Mutating a nanobody against a Streptosporangiales peptidase M15A protein

The target was the Peptidase M15A C-terminal domain-containing protein from Streptosporangiales.

Target sequence: MPARLQHTDAALRLRKAGLRWTSSGGCADRHIRTCTSLEAVRSTTVASVIALRRRSDCPIVVTGGTEVGHAPGTYSHYAGYKLDIKPNRCINRYIRRNNSLQGVRGDGARLYGSSGTVYAREPDHWDILFH

Starting nanobody, numbered sequentially along the chain: QVQLQESGGGLVQAGGSLRLSCTTSGLTFGYPAISWFRQAPGEEREFVGAIIWIINATDYADSVKGRFTISRDNAKNTFYLQMNSLKTEDTAVYYCAAGGEDGSRDPRRYKYWGQGTQVTVSS

Predicted complex (target, then binder):
């Protein structure tokens, strides 16, 4: 079982690897839906988004983590399997070029994916499942 | 166009077993999760379980964990719900659903639904 990280440790790992995180609510409290929290995130989820940064050489800003307000499930944001990142021209092109279009989710989000990772394009985010 | 068809429902005695099938068309490489839901009369649709085939993961509702198993065939066009140790509380219409990526327990996350198959568990 991968380790579960405290928010401050996870955030430090992102910063050291050249990633950023932000919150529309300006906070990191897991119990507030407008916060961005990395509390209890899987260490492998963090390693995977860092690997994405390295492979793509694109700016990555995490905008959603383990905070409440996301869809429930075993492989959910709250469970530490998903991160939201801010779209930008670099990462949008990278994801679309390097992953197959898998379909469209019930809410309209396009799904791109490859082994172990699924990227859902939402209006303001890439919602990414790291297994 | 994506279409889902459930089959295998019927009447079964408590303690018995039943295997449901979800036959898919147009759902090949583009839908990483297939989920099963059930609905008893006058109730909301309830999550039963999911298989997230692109990552080889499954999830089950607590009420069915250890009794129900989701699987797929090698052709990847049919998904199964094996139901063992059935209880009268399992009586419902069972639906398969597709269009989600993560096996979400929220039925609104799924774009495509079958018509349902009735399972009746008698005491």
């Amino acid at each position: 079982m991968p380790a579960r990280l405290q928010h401050t440790d996870a955030a430090l790992r992102l910063r050291k690897a050249g990633l950023r995180w932000t919150s529309s609510g300006g906070c990191a409290d897991r119990h507030i839906r407008t916060c961005t929290s990395l509390e209890a995130v899987r260490s492998t989820t963090v390693a995977s988004v860092i690997a994405l940064r390295r492979r793509s050489d694109c700016p990555i800003v995490v905008t959603g983590g383990t905070e409440v307000g996301h869809a429930p499930g075993t492989y959910s944001h709250y469970a530490g399997y998903k991160l939201d990142i801010k779209p930008n021209r670099c990462i949008n092109r990278y994801i679309r070029r390097n992953n197959s279009l898998q379909g469209v989710r019930g809410d309209g989000a396009r799904l791109y994916g490859s082994s172990g990772t699924v990227y859902a394009r939402e209006p303001d985010h890439w919602d990414i499942l790291f297994h | 166009q994506v279409q889902l068809q459930e089959s295998g429902g019927g009447l079964v005695q408590a303690g018995g077993s039943l295997r449901l099938s979800c036959t898919t068309s147009g759902l090949t490489f583009g839908y990483p999760a297939i989920s099963w839901f059930r609905q008893a009369p006058g109730e909301e649709r309830e999550f039963v379980g999911a298989i997230i085939w692109i990552i080889n993961a499954t999830d089950y509702a607590d009420s069915v964990k250890g009794r129900f198993t989701i699987s797929r065939d090698n052709a990847k066009n049919t998904f199964y719900l094996q139901m063992n140790s059935l209880k009268t509380e399992d009586t419902a219409v069972y639906y398969c659903a597709a269009g989600g990526e993560d096996g979400s327990r929220d039925p609104r996350r799924y774009k495509y639904w079958g018509q349902g198959t009735q399972v009746t568990v008698s005491s």

All structures and binding outcomes here were predicted by computer, and none was measured in an experiment.

Making Ile55Tyr/Glu101Lys in the starting nanobody sent predicted binding down. The binder's Ile55, in CDR2, had rested against target Gly116 and His131, while Glu101, in CDR3, had formed salt bridges with target Lys82 and Arg105. The mutant could not be placed reliably on the target. Putting a positive charge beside two positive partners was a plausible cause, although the bulkier tyrosine may have contributed. The starting sequence remained the template, meaning the best design so far, on which the next was built.

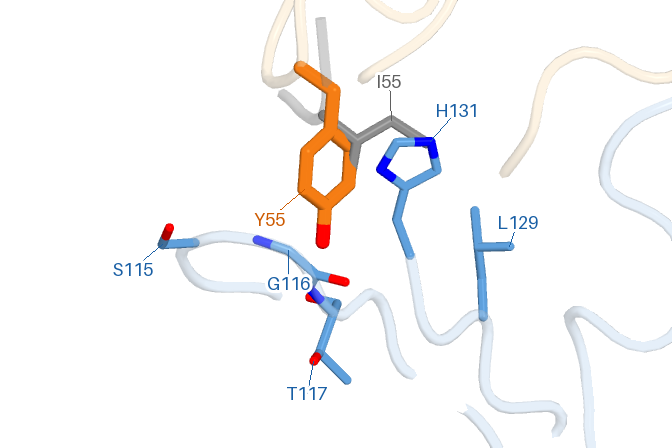
Ile55Tyr overlaid on the template's pose, with the old side chain in gray, the new one in orange, and target residues including Gly116, Leu129 and His131 in blue. Each close-up shows one of several predicted models, with close polar atoms joined by dashes; a bond that most other predictions lack is treated as absent in the text.

The thing to know about Gly99Ser/Gly100Asp is that it weakened the predicted interaction. In the template's CDR3, Gly99 shared a backbone hydrogen bond with target Gly106, and Gly100 grazed target Arg105 and Leu111. The mutant had no dependable binding position. Glycine allows close approaches and unusual backbone angles, so a side chain at either site might have disturbed the loop's fit.

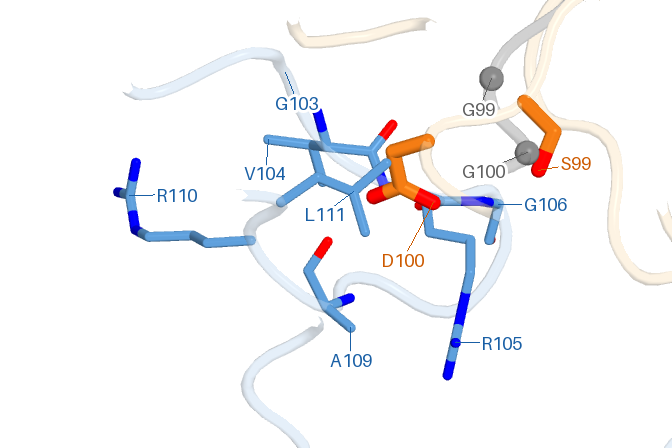
Gly99Ser/Gly100Asp overlaid on the template's pose, near target Arg105, Gly106 and Leu111.

The consequence of Lys111Met was weaker predicted binding. This CDR3 lysine had only skimmed target Val104, Arg105 and Gly106, yet with methionine there the binder's placement became uncertain. Methionine is similarly long but uncharged, which suggested that the charge mattered, though the contacts did not show why.

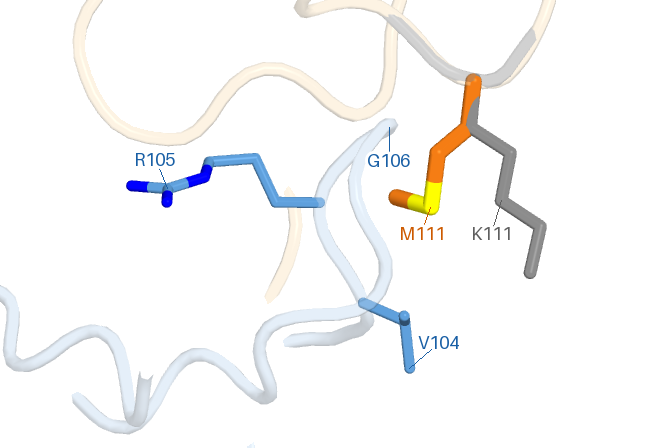
Lys111Met overlaid on the template's pose, beside target Val104, Arg105 and Gly106.

When Gly99Lys was made on its own, predicted binding went down. It put a long, charged side chain on the binder residue whose backbone had bonded to target Gly106, and no convincing complex emerged. Two backbones meeting this closely may have left little room for a side chain. The starting sequence was still the template.

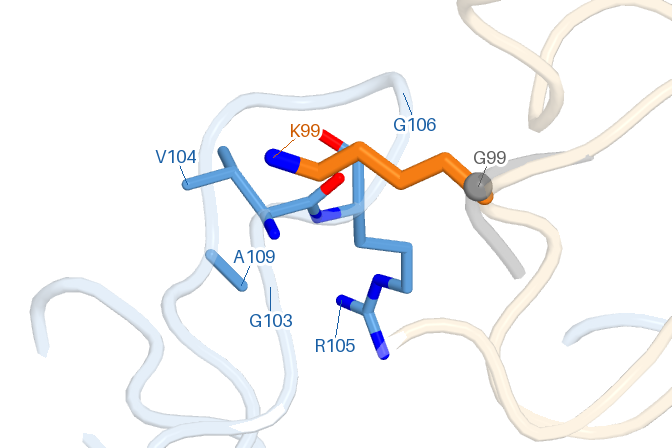
Gly99Lys overlaid on the template's pose, near target Val104, Arg105 and Gly106.

Tyr31His left the predicted interaction about where it was. In CDR1, histidine lay against target Gly103 as tyrosine had, and added a hydrogen bond to the backbone of target Val104. Elsewhere, binder Ile55 lost its contact with target Gly116. The gain and loss may have offset each other, and the mutation was not kept.

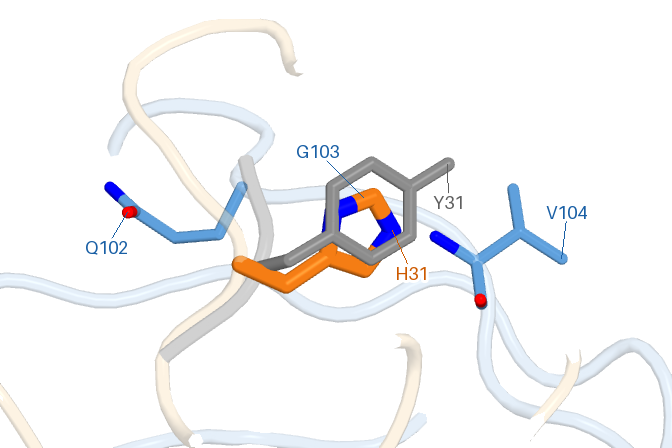
Tyr31His beside target Gln102, Gly103 and Val104.

The result of Ile54Met/Arg108Asn was stronger predicted binding. In CDR2, Ile54 had brushed a target patch including Gln102, Ser114 and Val118, whereas methionine held no consistent contact. In CDR3, Arg108 had grazed target Gly106, and asparagine lightly touched both Gly106 and Asp107.

The clearer gains lay elsewhere. Binder Thr28 hydrogen-bonded to the backbone of target Gln102, binder Phe29 met target Ser114, and binder Arg105 settled against target Pro72, although binder Ile55 left target Gly116. This suggested a resettling of the loops, for which neither mutation could be credited alone. Both went into the new template.

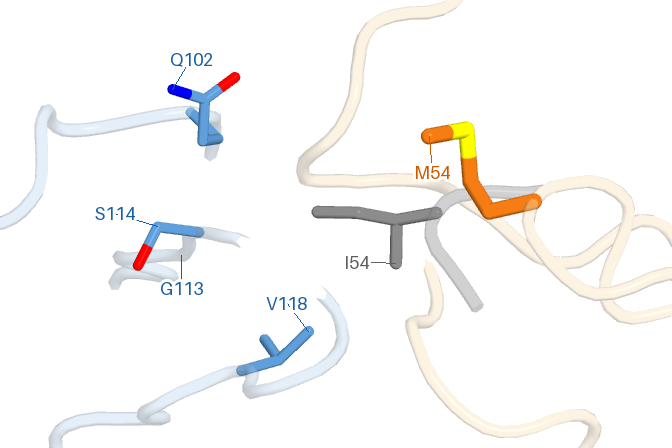
Ile54Met with target Gln102, Gly113, Ser114 and Val118.

With Arg105Phe made in the binder's CDR3, predicted binding went up. Phenylalanine kept the arginine's backbone hydrogen bond with target Pro72 and its packing against Pro72 and Gly73, so no new contact explained the gain. Proline and glycine offer no charge for an arginine to pair with, and an aromatic ring may simply have suited that surface better. This design became the template.

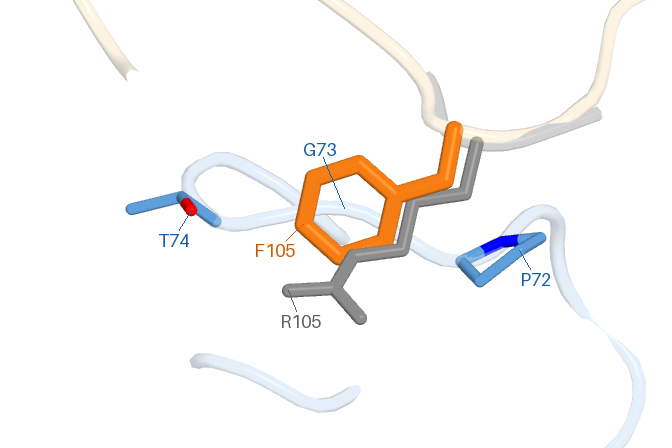
Binder mutation Arg105Phe beside target Pro72, Gly73 and Thr74.

The thing to know about Asp59Ser is that it strengthened the modelled interaction. The CDR2 aspartate had both touched and hydrogen-bonded to target Thr74, and serine kept only the packing. Next door, binder Thr58 recovered a backbone hydrogen bond to target Tyr75 that had been present in the starting design. A smaller, neutral residue perhaps let this stretch sit better against the target loop. Ser59 was carried forward.

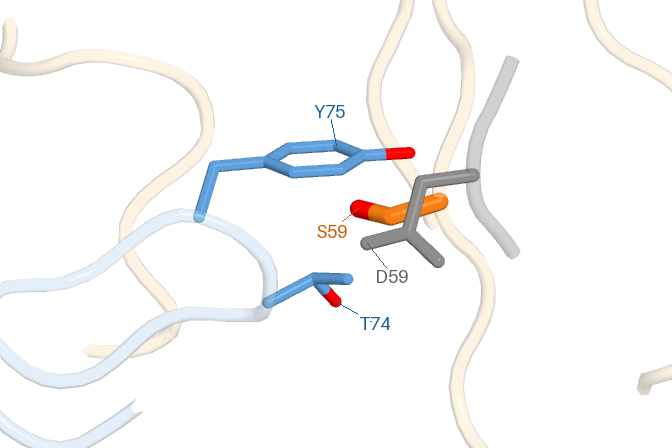
Asp59Ser beside target Thr74 and Tyr75.

The outcome of Pro32Ile/Pro107Ser was essentially unchanged predicted binding. In CDR1, Pro32 had leaned on target Leu111, and isoleucine reached target Gln102 and Val118 instead, apparently an even trade between nonpolar side chains. Binder position 107, in CDR3, had no lasting contact as either proline or serine. The pair was not adopted.

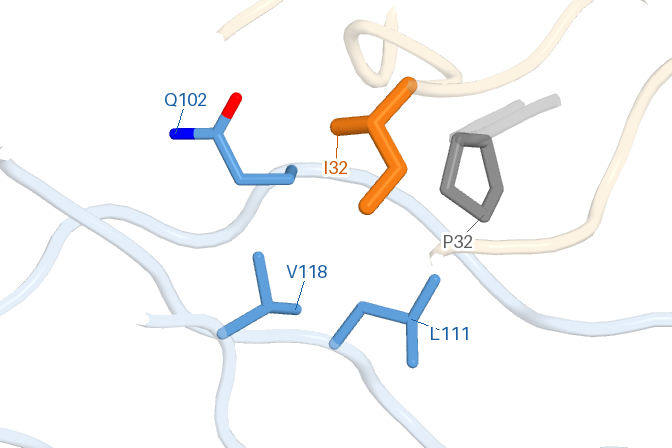
Pro32Ile with target Gln102, Leu111 and Val118.

Putting Thr58His into the binder lowered predicted binding. Its backbone hydrogen bond to target Tyr75 survived, but neighbouring Ser59 lost its packing on target Thr74, and binder Phe29 lost a contact with target Gly103. Replacing a small, branched side chain with a ring may have shifted how CDR2 sat. The template kept threonine.

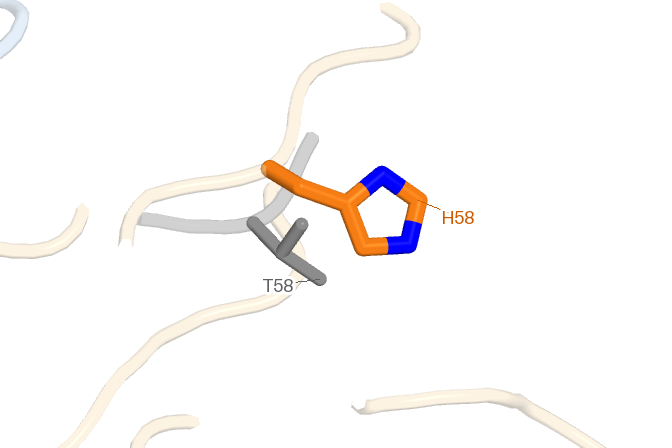
Thr58His, with no target residue near enough to be drawn.

Pro32Ile by itself left the predicted interaction much the same. This time isoleucine retained the proline's contact with target Leu111 and added Val118. That hydrophobic patch seemed to accept either side chain without rewarding the extra reach, and proline stayed.

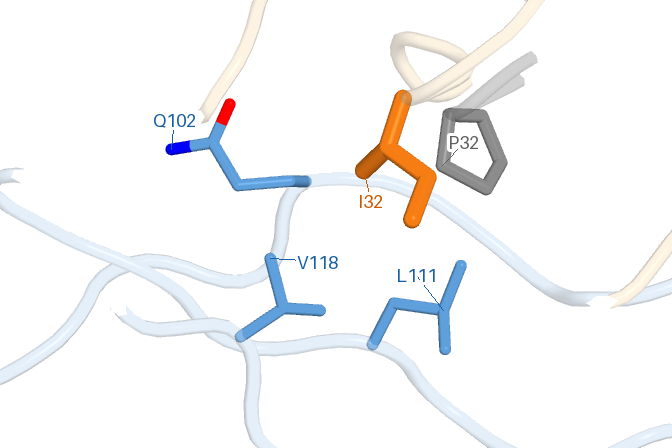
The single mutation Pro32Ile near target Gln102, Leu111 and Val118.

The consequence of Tyr110Trp was preserved binding in the prediction. Neither aromatic residue made a stable contact with the target from this CDR3 position. Binder Glu101 lost its salt bridge to target Arg105 at no evident cost, hinting that this particular pairing was dispensable. The template did not change.

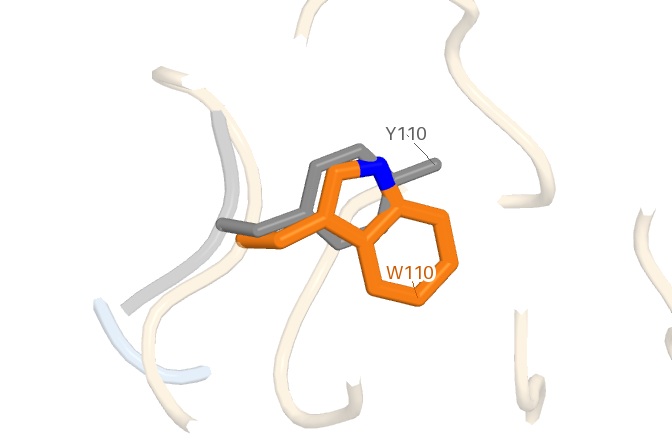
Tyr110Trp, with no target residue within drawing distance.

When Ile52Gly/Gly100Pro was introduced, predicted binding fell sharply. In CDR2, Ile52 had packed against the ring of target Tyr75, while binder Gly100 lay just within reach of target Arg105. The mutant's position could not be established. One mutation removed a hydrophobic side chain and the other restricted a flexible backbone, and either could have been responsible.

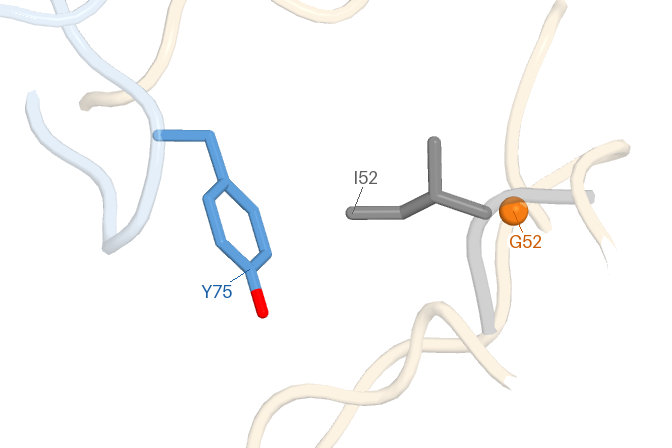
Ile52Gly overlaid on the template's pose, next to target Tyr75.

Gly99Pro greatly weakened the predicted interaction. The binder's glycine had supplied the backbone hydrogen bond with target Gly106, and the mutant found no trustworthy fit. Proline lacks an amide hydrogen and limits backbone rotation. Since the serine and lysine designs had also lost ground, the broader inference was that this site needed glycine's small size or flexibility.

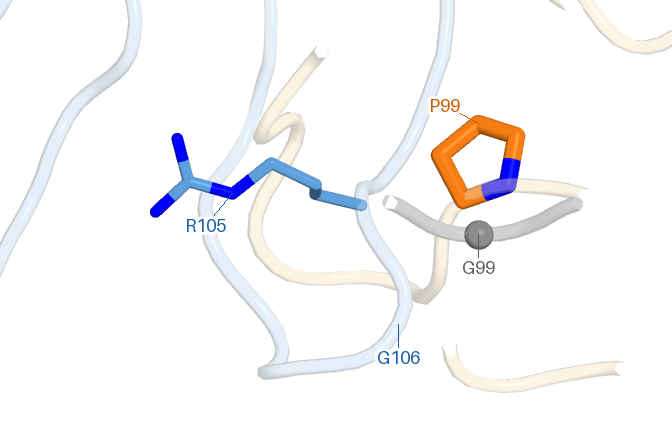
Gly99Pro overlaid on the template's pose, beside target Arg105 and Gly106.

The result of Gly100Pro/Tyr112Arg was far weaker predicted binding. Binder Gly100 had made only glancing contact with target Arg105, and binder Tyr112 had no regular partner on the target, yet the mutant complex was too uncertain to interpret. A change in the shape of CDR3 was plausible, but the two mutations' effects could not be separated.

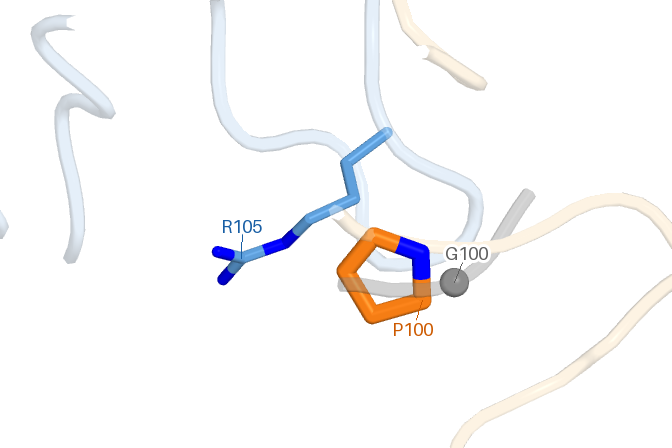
Gly100Pro overlaid on the template's pose, near target Arg105.

Making Lys111Tyr in the binder brought predicted binding down. In this template the lysine rested on target Gly106. Tyrosine did likewise, and binder Tyr31 even gained a hydrogen bond to the backbone of target Val104, so the contacts did not account for the decline. As with methionine, losing lysine's charge was a possible reason.

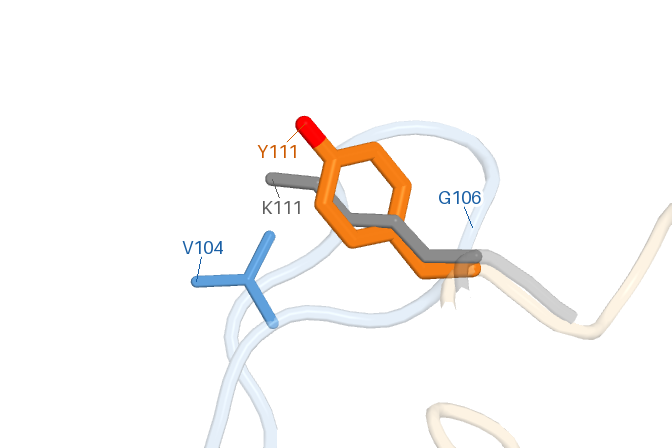
Lys111Tyr near target Val104 and Gly106, with the template overlaid on the new pose.

The thing to know about Gly100Lys is that it severely weakened the modelled interaction. It placed a positive side chain where the binder had skimmed target Arg105, and no reliable arrangement of the two proteins resulted. Repulsion may have contributed, but designs with aspartate or proline here had also suffered, albeit alongside other mutations. A need for glycine fitted all of these results better than charge alone did.

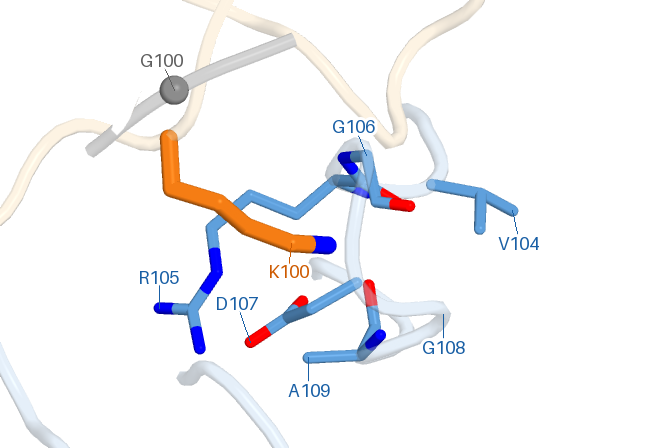
Gly100Lys overlaid on the template's pose, along target residues Val104 to Ala109.

The consequence of Tyr112Thr was much weaker predicted binding. Neither residue at this end of the binder's CDR3 engaged the target consistently, so direct contacts offered no explanation. The aromatic ring may have supported the loop from within the nanobody, which would also fit the earlier design carrying arginine here. The mutation was dropped.

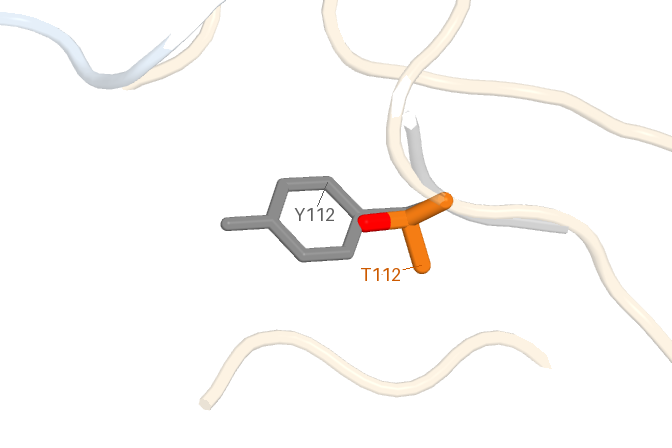
Tyr112Thr with the template overlaid on the new pose and no target residue close enough to show.

The best design overall carried Ile54Met/Asp59Ser/Arg105Phe/Arg108Asn. Its predicted binding was far better than that of the starting nanobody, and its interface was modelled with moderate confidence.

Best sequence: QVQLQESGGGLVQAGGSLRLSCTTSGLTFGYPAISWFRQAPGEEREFVGAIIWMINATSYADSVKGRFTISRDNAKNTFYLQMNSLKTEDTAVYYCAAGGEDGSFDPNRYKYWGQGTQVTVSS

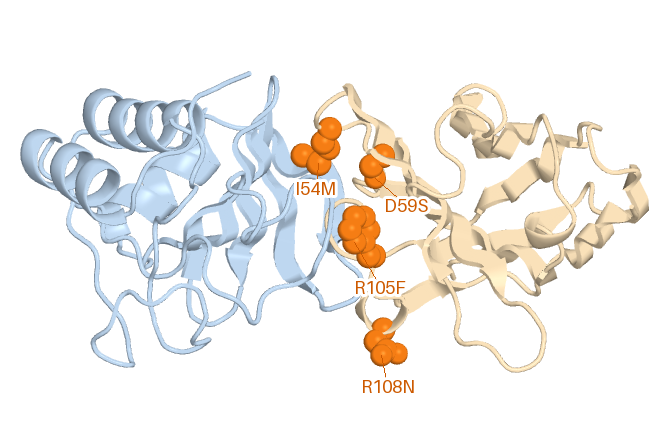
The whole complex, with the target in pale blue, the binder in pale orange and the side chains of Ile54Met/Asp59Ser/Arg105Phe/Arg108Asn as orange spheres.

The predictions favored a binder that met the target's Pro72 to Tyr75 loop with backbone hydrogen bonds and mostly uncharged side chains. Aromatic Phe105 covered target Pro72 and Gly73, small Ser59 sat on target Thr74, and nonpolar Ile52, Ile55 and Ala57 gathered around target Tyr75, to which the backbone of Thr58 bonded. On the target's strands, the binder presented hydrophobic and aromatic groups through Phe29, Tyr31, Pro32 and Met54, the last of which did reach target Gln102 and Val118 in the finished model. Histidine at 31 and isoleucine at 32 were tolerated without benefit.

In CDR3, the predictions favored glycines at 99 and 100, where the binder ran close to target Arg105 and Gly106. Acidic Glu101 and Asp102 followed, paired in the best design with target Arg105 and Lys82 respectively, though neither was mutated alone. The changes to avoid were replacing either glycine, putting histidine at 58, and giving up the binder's Lys111 or Tyr112, however minor their contacts looked. Reversing the charge at 101 and removing the side chain at 52 also appeared unfavorable, on the weaker evidence of paired mutations.